# Nanobody variants against tubulin-specific chaperone A

The target is tubulin-specific chaperone A.

Target sequence: MADPRIKQIKIKTGVVKRLTKEKESYEKEAVQLEEKLEKMKADGKDEHDIRKQGEVLQESRSMVPDTVRRLKKAYAELEELLEKESDLSEVEEFTQAKEALKLAEPIVA

Starting nanobody, numbered sequentially along the chain: EVQLVESGGGLVQAGGSLRLFCAASGFTSDDDYISWLRQAPGKRREWVALIDDDGYTKYADSVKDRFTISRDNAKNTVSLQMNSLKPEDTAIYFCARGQRGRSPLSEEAYIYWGQGTQVTVSS

The two are predicted to dock like this:
């Protein structure tokens, strides 16, 4: 198993999987930060603290489209690699790559 | 064991340059990113820049185009090149390991911190 093609498939699969997970994490963080910000306002917290919390929320929201952009690129690169190396279709790493693409497809479509 | 050690701080005149280094050991690169943050006297710590192991970088607006974060995987170091330094850049600079999917502006994102290195920019 010293085949560099399999190693490259594994590496690019990892990138797709990480970016898929990161996109979901940023979406969850933004929901939580919005709830925290609304509670701070209701509790009458200091305006400086509310403003800083709003900056954190806006940054977290901006990470979603950034992550989608990066995922689209990683998705396309992995897809191209699998087409190029289709004779590897029976190895486990190829199957795992296809599963990663399947999970990421709704995000990049 | 995760350890972060900053170096390269010092005194420099406005308009000058410095390069900071963050030696990171015990780091598992798939799940985290490395940030530089800074704390000026009497102020809250603020995020400066980040880099992850995929090579993605991001900068605070206040340092964009003046600072460059980079990574040397062979040496397990992250560096921050700081050009066109201003007195406002005077601070203790920290490197910290942040969790993927957590905002770099949130201090709760960071689980490991270095001890910091002083940068002083004289006018």
């Amino acid at each position: 198993m010293a085949d560099p093609r399999i190693k490259q498939i594994k590496i690019k699969t990892g990138v797709v999987k990480r970016l898929t997970k990161e996109k979901e994490s940023y979406e969850k963080e933004a929901v939580q930060l919005e709830e925290k910000l609304e509670k701070m306002k209701a509790d009458g917290k200091d305006e400086h603290d509310i403003r800083k919390q709003g900056e954190v929320l806006q940054e977290s929201r901006s990470m979603v489209p950034d992550t989608v952009r990066r995922l689209k690129k990683a998705y396309a690169e992995l897809e191209e690699l699998l087409e190029k190396e289709s004779d590897l279709s029976e190895v486990e790493e190829f199957t795992q790559a296809k599963e990663a693409l399947k999970l990421a497809e709704p995000i990049v479509a | 064991e995760v350890q972060l050690v900053e170096s390269g701080g010092g005194l420099v005149q406005a308009g000058g340059s410095l390069r900071l280094f963050c030696a990171a050991s015990g780091f598992t690169s798939d799940d985290d990113y490395i940030s530089w943050l800074r704390q000026a006297p009497g102020k809250r710590r603020e995020w400066v820049a980040l880099i992850d192991d995929d090579g993605y970088t991001k900068y605070a607006d206040s340092v964009k185009d003046r600072f460059t974060i980079s990574r040397d995987n062979a040496k397990n170091t992250v560096s921050l090149q700081m050009n066109s330094l201003k007195p406002e850049d005077t601070a203790i600079y920290f490197c910290a390991r942040g969790q993927r999917g957590r905002s770099p502006l949130s201090e709760e994102a960071y689980i490991y911190w270095g001890q910091g290195t002083q940068v002083t920019v004289s006018s």

All structures and effects here come from comparing computer models of the complex, and none is measured.

## Round 1: P104N

P104N replaces a proline in the binder's CDR3 that rests against target E59. The edit is predicted to weaken binding greatly, and the starting design remains the running best.

The variant cannot be placed reliably on the target, so its contacts are unknown. Proline restricts the backbone, and the more flexible asparagine may fail to hold the loop in shape.

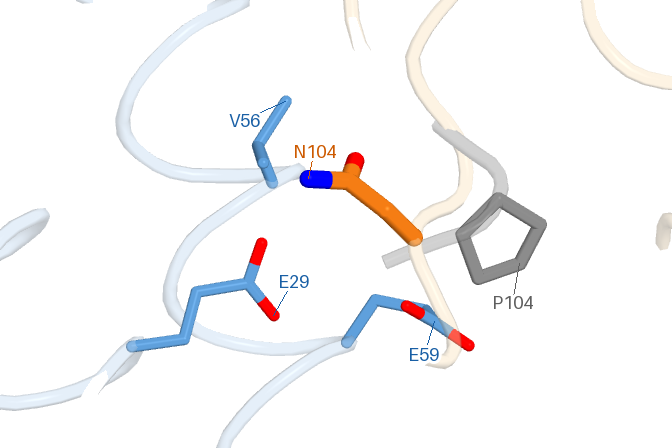
P104N laid onto the earlier pose near target E29, V56 and E59, with the old side chain gray, the new one orange and target residues blue. The close-ups each come from a single predicted structure, whose polar contacts are dashed; the text goes by what most predictions agree on, which may be fewer bonds.

## Round 2: D53S

D53S changes a CDR2 aspartate that has no consistent contact with the target. The variant comes out far ahead in the prediction and becomes the running best.

The serine only grazes target R18, too little to explain the gain. Position 53 lies between binder D52 and D54, so removing its charge plausibly eases repulsion within the loop.

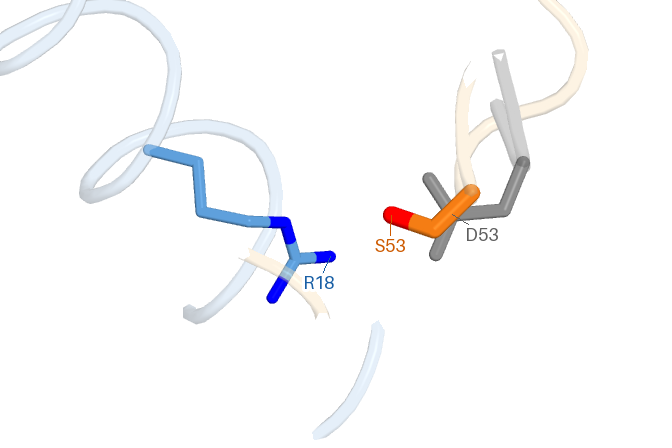
D53S beside target R18.

## Round 3: D30Y+G101L

Binder D30, in CDR1, lies against target R18 and forms a salt bridge with it, while G101, in CDR3, skims target E22, S25, Y26 and E29. D30Y+G101L is predicted to be strongly deleterious and is dropped.

No dependable pose emerges. Tyrosine cannot keep the salt bridge, and leucine may not fit where glycine approaches the target helix. Either edit could be responsible.

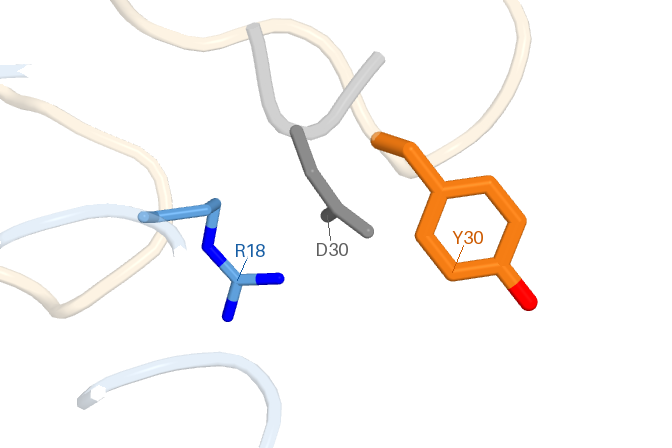
D30Y laid onto the earlier pose beside target R18.

## Round 4: R102K+S103H

R102K+S103H alters neighboring CDR3 residues that both hold target E29, R102 by a salt bridge and S103 by a backbone hydrogen bond. The pair is expected to reduce affinity, and the running best stands.

H103 keeps the backbone bond, adds a hydrogen bond to the backbone of target E59, and lies against E59, S60 and M63. However, binder K102 only brushes target Y26 and E29, binder K58 loses its salt bridge to E59, and binder R44 no longer rests on target K52. The lost charge pairs may outweigh the added packing.

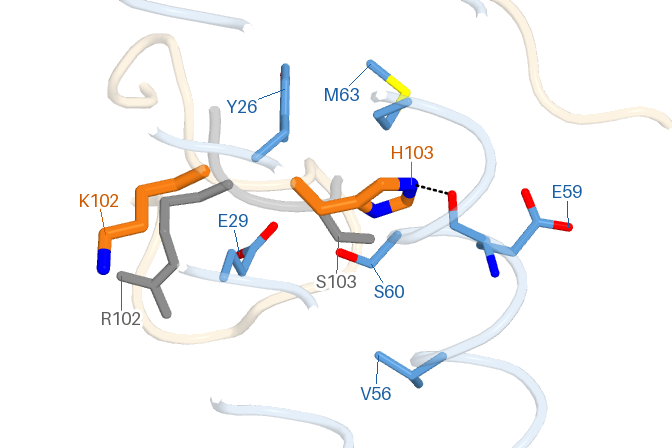
R102K+S103H among target Y26, E29, V56, E59, S60 and M63.

## Round 5: S106L+I111D

S106L+I111D changes two CDR3 residues: S106, which lightly touches target V56, and I111, which has no regular partner. The result is a better predicted binder, and both edits join D53S in the running best.

L106 settles against target E29, L33 and V56, whereas D111 makes no lasting contact. Binder R44, in the framework, also loses its contact with the like-charged target K52. Leucine covering a hydrophobic patch is the likeliest source of the gain, though the two edits are not tested apart.

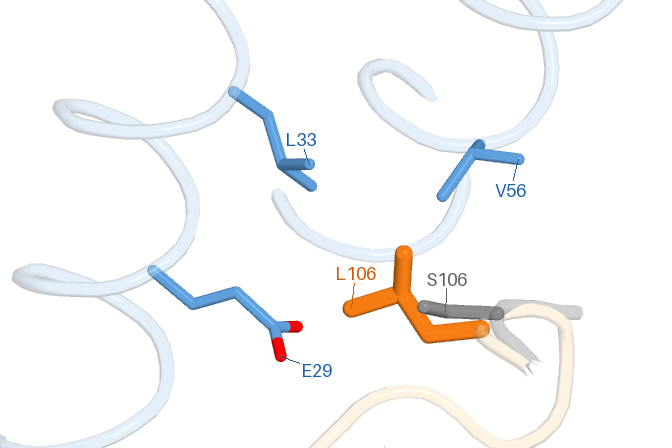
S106L with target E29, L33 and V56.

## Round 6: D52E

D52E lengthens a CDR2 acid that forms a salt bridge with target R70 and sits near the like-charged target E22. It is predicted to weaken binding sharply and is not kept.

E52 has the same partners, and binder R100 gains packing on E22. Target R18, however, loses its salt bridge to binder D54 and its packing with binder D30. The extra methylene probably shifts the neighboring loops, so even an edit that conserves charge can be costly.

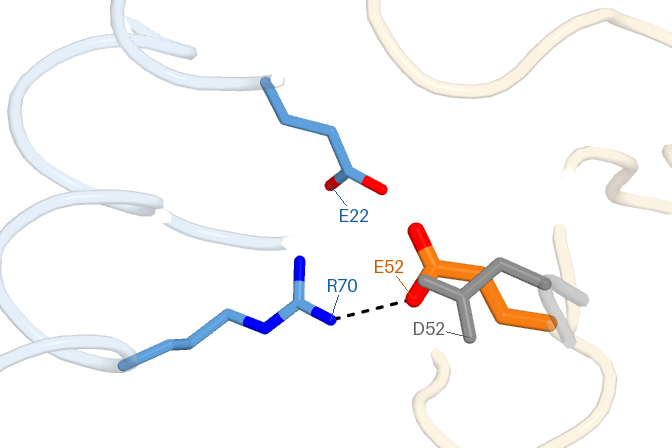
D52E with target E22 and R70.

## Round 7: Y56H

In the running best, Y56 of CDR2 hydrogen-bonds to target D66 and leans on target R70. Y56H is predicted to be neutral, and tyrosine stays.

Histidine keeps the packing on R70 without the hydrogen bond, which suggests that the ring matters more than the hydroxyl.

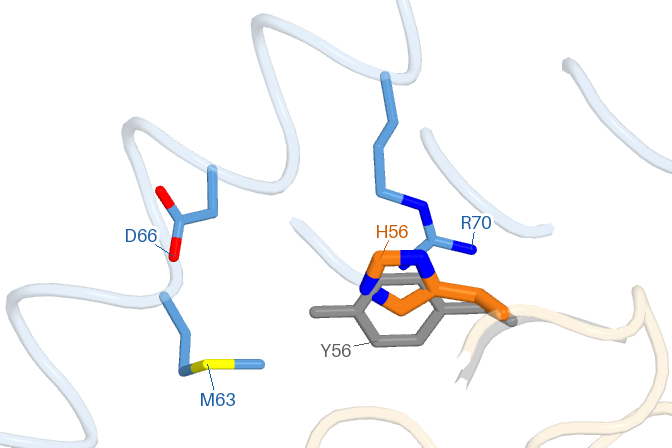
Y56H with target M63, D66 and R70.

## Round 8: R100K

R100K replaces a CDR3 arginine that forms a salt bridge with target E22, lies against target R18, and sits close to the positive charges of R18 and R70. The variant is a poorer predicted binder and is set aside.

K100 touches E22 but forms no salt bridge, and it stays near the charge of R18 without packing against it. Arginine's longer reach and flat guanidinium group seem to suit this site better.

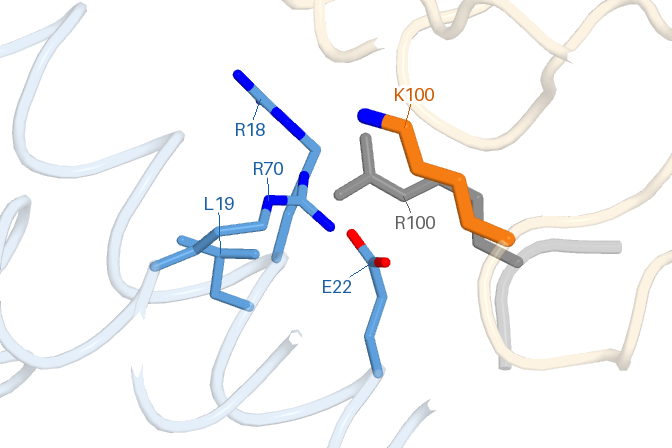
R100K with target R18, L19, E22 and R70.

## Round 9: D54P+Y56R

D54P+Y56R edits CDR2, where D54 pairs with target R18 and Y56 contacts target D66 and R70. The variant comes out far behind in the prediction, leaving the running best unchanged.

Its placement is too uncertain for contacts to be read. Proline removes an acid and constrains the backbone, while arginine may bring positive charge close to R70. Their effects cannot be separated.

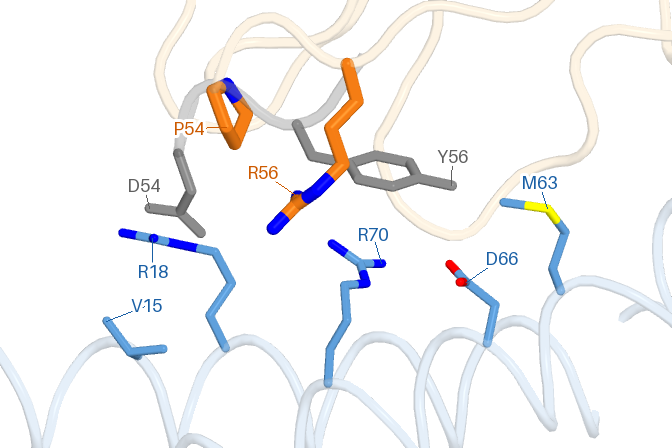
D54P+Y56R with target V15, R18, M63, D66 and R70.

## Round 10: Y56W

Y56W puts a larger ring in place of the binder tyrosine that meets target D66 and R70. Predicted binding is about the same, so the edit is not carried forward.

W56 spreads over target M63 and R70 without bonding to D66, and binder R100 gains packing on target E22. Together with Y56H, this suggests that aromatic rings of different sizes serve about equally well.

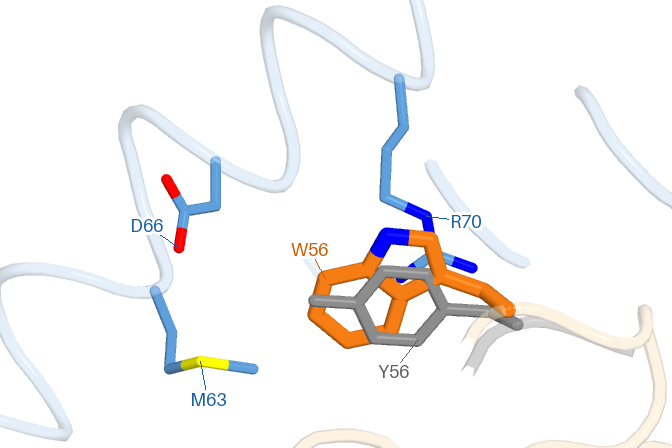
Y56W with target M63, D66 and R70.

## Round 11: G98R+E107D

G98R+E107D changes two CDR3 residues, neither in steady contact with the target. The pair is expected to reduce affinity greatly and is discarded.

R98 hydrogen-bonds to target Y26, D107 grazes target K52, and binder Y33 newly engages target E22 and R70. Meanwhile, binder D30 lets go of target R18, and binder K58 loses its salt bridge to target E59. The arginine's bulk may rearrange the interface at the expense of these pairs, though E107D could contribute.

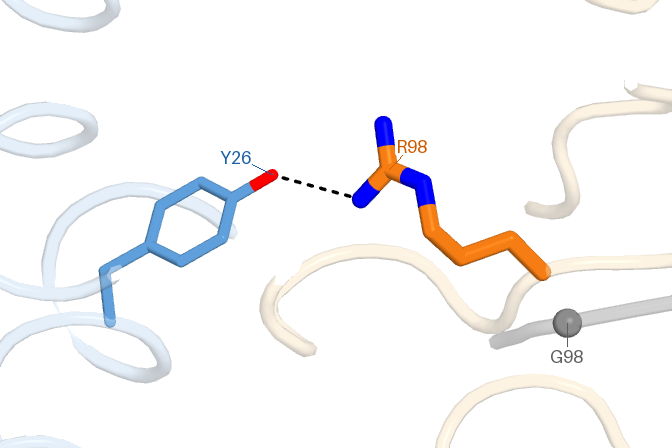
G98R beside target Y26.

## Round 12: S53E+L105M

Binder S53 just reaches target R18, and L105, in CDR3, sits against target V56 and E59. S53E+L105M is predicted to be deleterious, and neither edit is kept.

M105 retains leucine's partners, E53 has no stable contact, and binder R100 gains packing on target E22. These contacts do not explain the loss. Renewed charge crowding in CDR2 would agree with round 2, but a cost from methionine cannot be excluded.

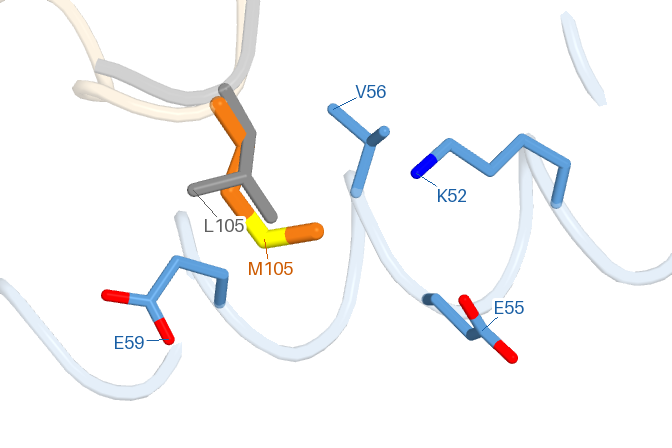
L105M with target K52, E55, V56 and E59.

## Round 13: R100P

R100P removes the binder arginine that pairs with target E22 and rests on target R18. The variant is a much poorer predicted binder, so arginine stays.

Proline touches E22 but cannot form a salt bridge, and binder D31 takes over from D30 at R18. The penalty exceeds that of R100K, perhaps because proline both removes the charge and constrains CDR3.

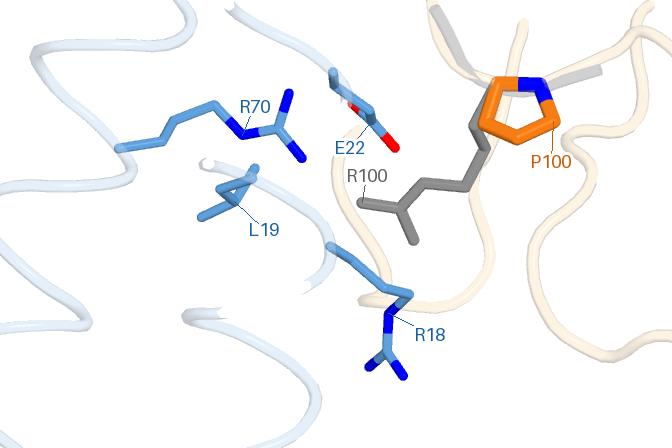
R100P with target R18, L19, E22 and R70.

## Round 14: K58A

K58A truncates a CDR2 lysine that forms a salt bridge with target E59 and lies along target M63. It is predicted to weaken binding severely and is not adopted.

The prediction settles on no reliable pose. Alanine has neither lysine's charge nor its long aliphatic stem, which suggests that these contacts help anchor the binder.

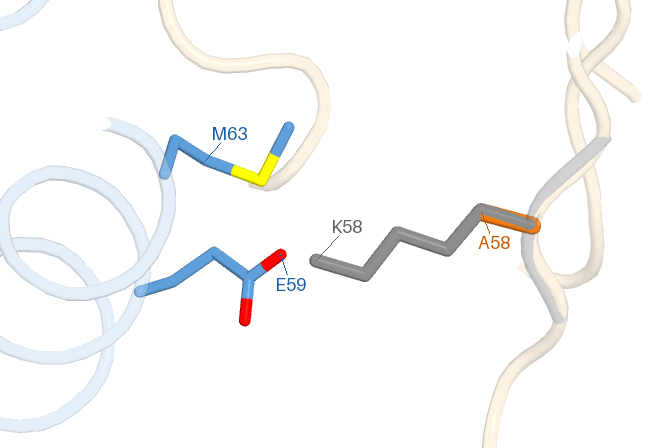
K58A laid onto the earlier pose near target E59 and M63.

## Round 15: D32Y+D111K

D32Y+D111K replaces acids in CDR1 and CDR3 that have no regular target partners. The variant comes out about level in the prediction, and the running best is retained.

Neither new residue engages the target, although binder R100 gains packing on target E22. These positions appear tolerant, even of a charge reversal at 111, unless the two effects cancel.

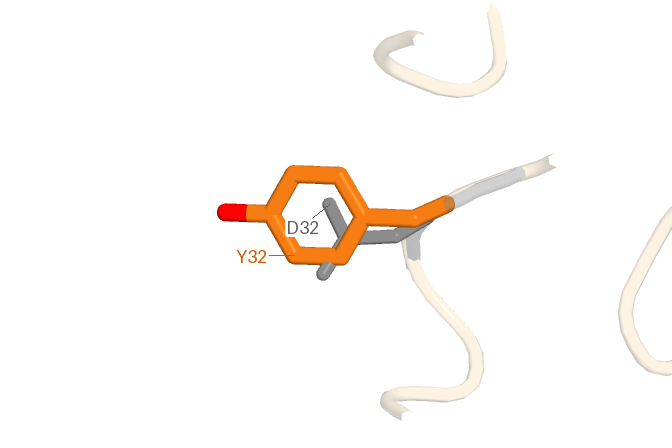
D32Y, with no target residue near enough to be drawn.

## Round 16: D52R

D52R reverses the charge of the binder aspartate that pairs with target R70 near target E22. The edit is predicted to be highly deleterious and is dropped.

R52 forms a salt bridge with E22 and a hydrogen bond with target Y26, and binder R100 and P104 add packing. However, R52 now faces the positive R70, and binder D30 and D54 both lose their salt bridges to target R18. As with D52E, a longer side chain seems to disturb the hold on R18.

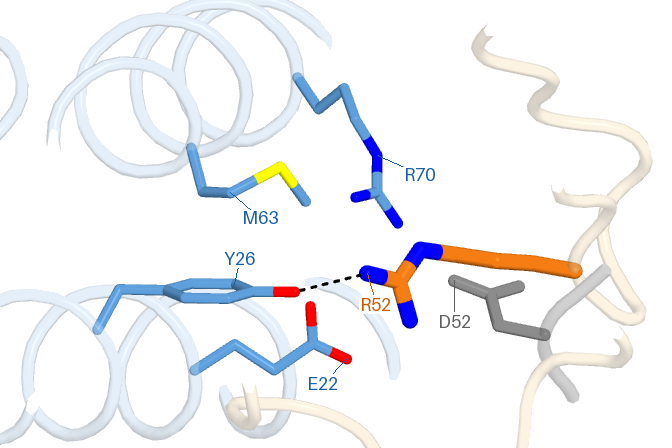
D52R with target E22, Y26, M63 and R70.

## Round 17: K58T+Q99E

K58T+Q99E changes the binder lysine that holds target E59 and M63, along with a CDR3 glutamine that has no consistent contact. Affinity is expected to fall steeply, and the running best stands.

Neither T58 nor E99 holds a target contact, and binder L105 loses its packing on target V56. Losing the lysine is the probable cause, given K58A, although Q99E is never tested alone.

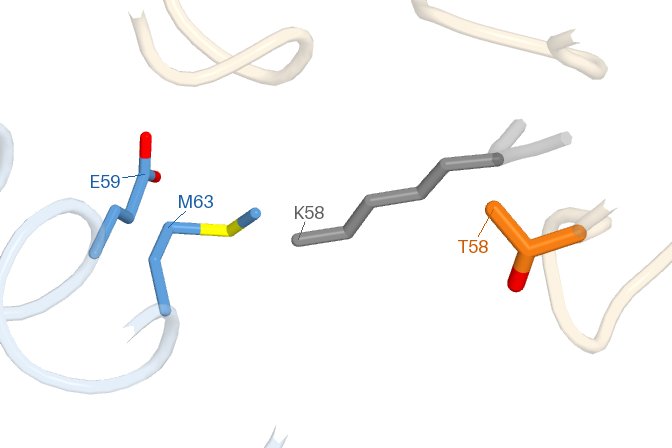
K58T with target E59 and M63.

## The overall best design

The best design is D53S+S106L+I111D, from rounds 2 and 5. It is a far better predicted binder than the start, and its interface is modelled with confidence.

Final sequence: EVQLVESGGGLVQAGGSLRLFCAASGFTSDDDYISWLRQAPGKRREWVALIDSDGYTKYADSVKDRFTISRDNAKNTVSLQMNSLKPEDTAIYFCARGQRGRSPLLEEAYDYWGQGTQVTVSS

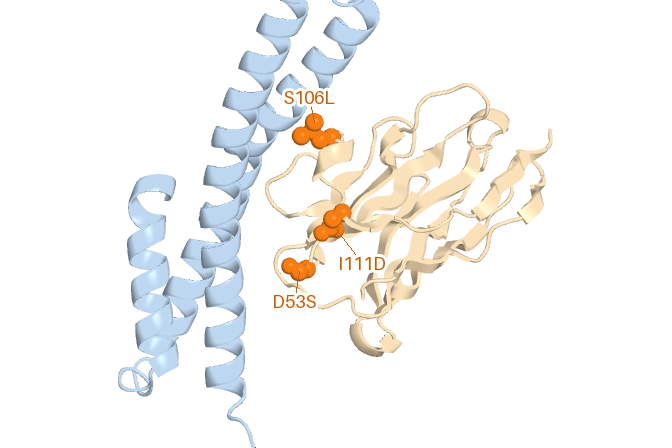
The final complex, with the target pale blue, the binder pale orange and the side chains that differ from the start as orange spheres.

## What the predictions favor

This helical, highly charged site favors closely fitted charge pairs. Binder D30 and D54 hold target R18, and variants that loosen this grip fare much worse. The binder does best with a short acid at 52 for target R70, lysine at 58 for target E59 and M63, and arginine at 100 for target E22. Neutral serine is preferred to an acid at 53, while 56 accepts tyrosine, histidine or tryptophan against R70.

In CDR3, the predictions favor proline at 104 and, on the evidence of paired edits, leucines at 105 and 106 around target V56 and L33. Binder R102 and S103 hold target E29. In the final model, binder G101 also makes a backbone hydrogen bond to target S25, and binder E108 pairs with target K36.

The changes to avoid are longer side chains at binder position 52, short ones at 58, replacement of R100 or P104, and probably bulk at G98 or G101. New contacts that come at the price of the salt bridges to target R18 or E59 consistently leave a poorer predicted binder.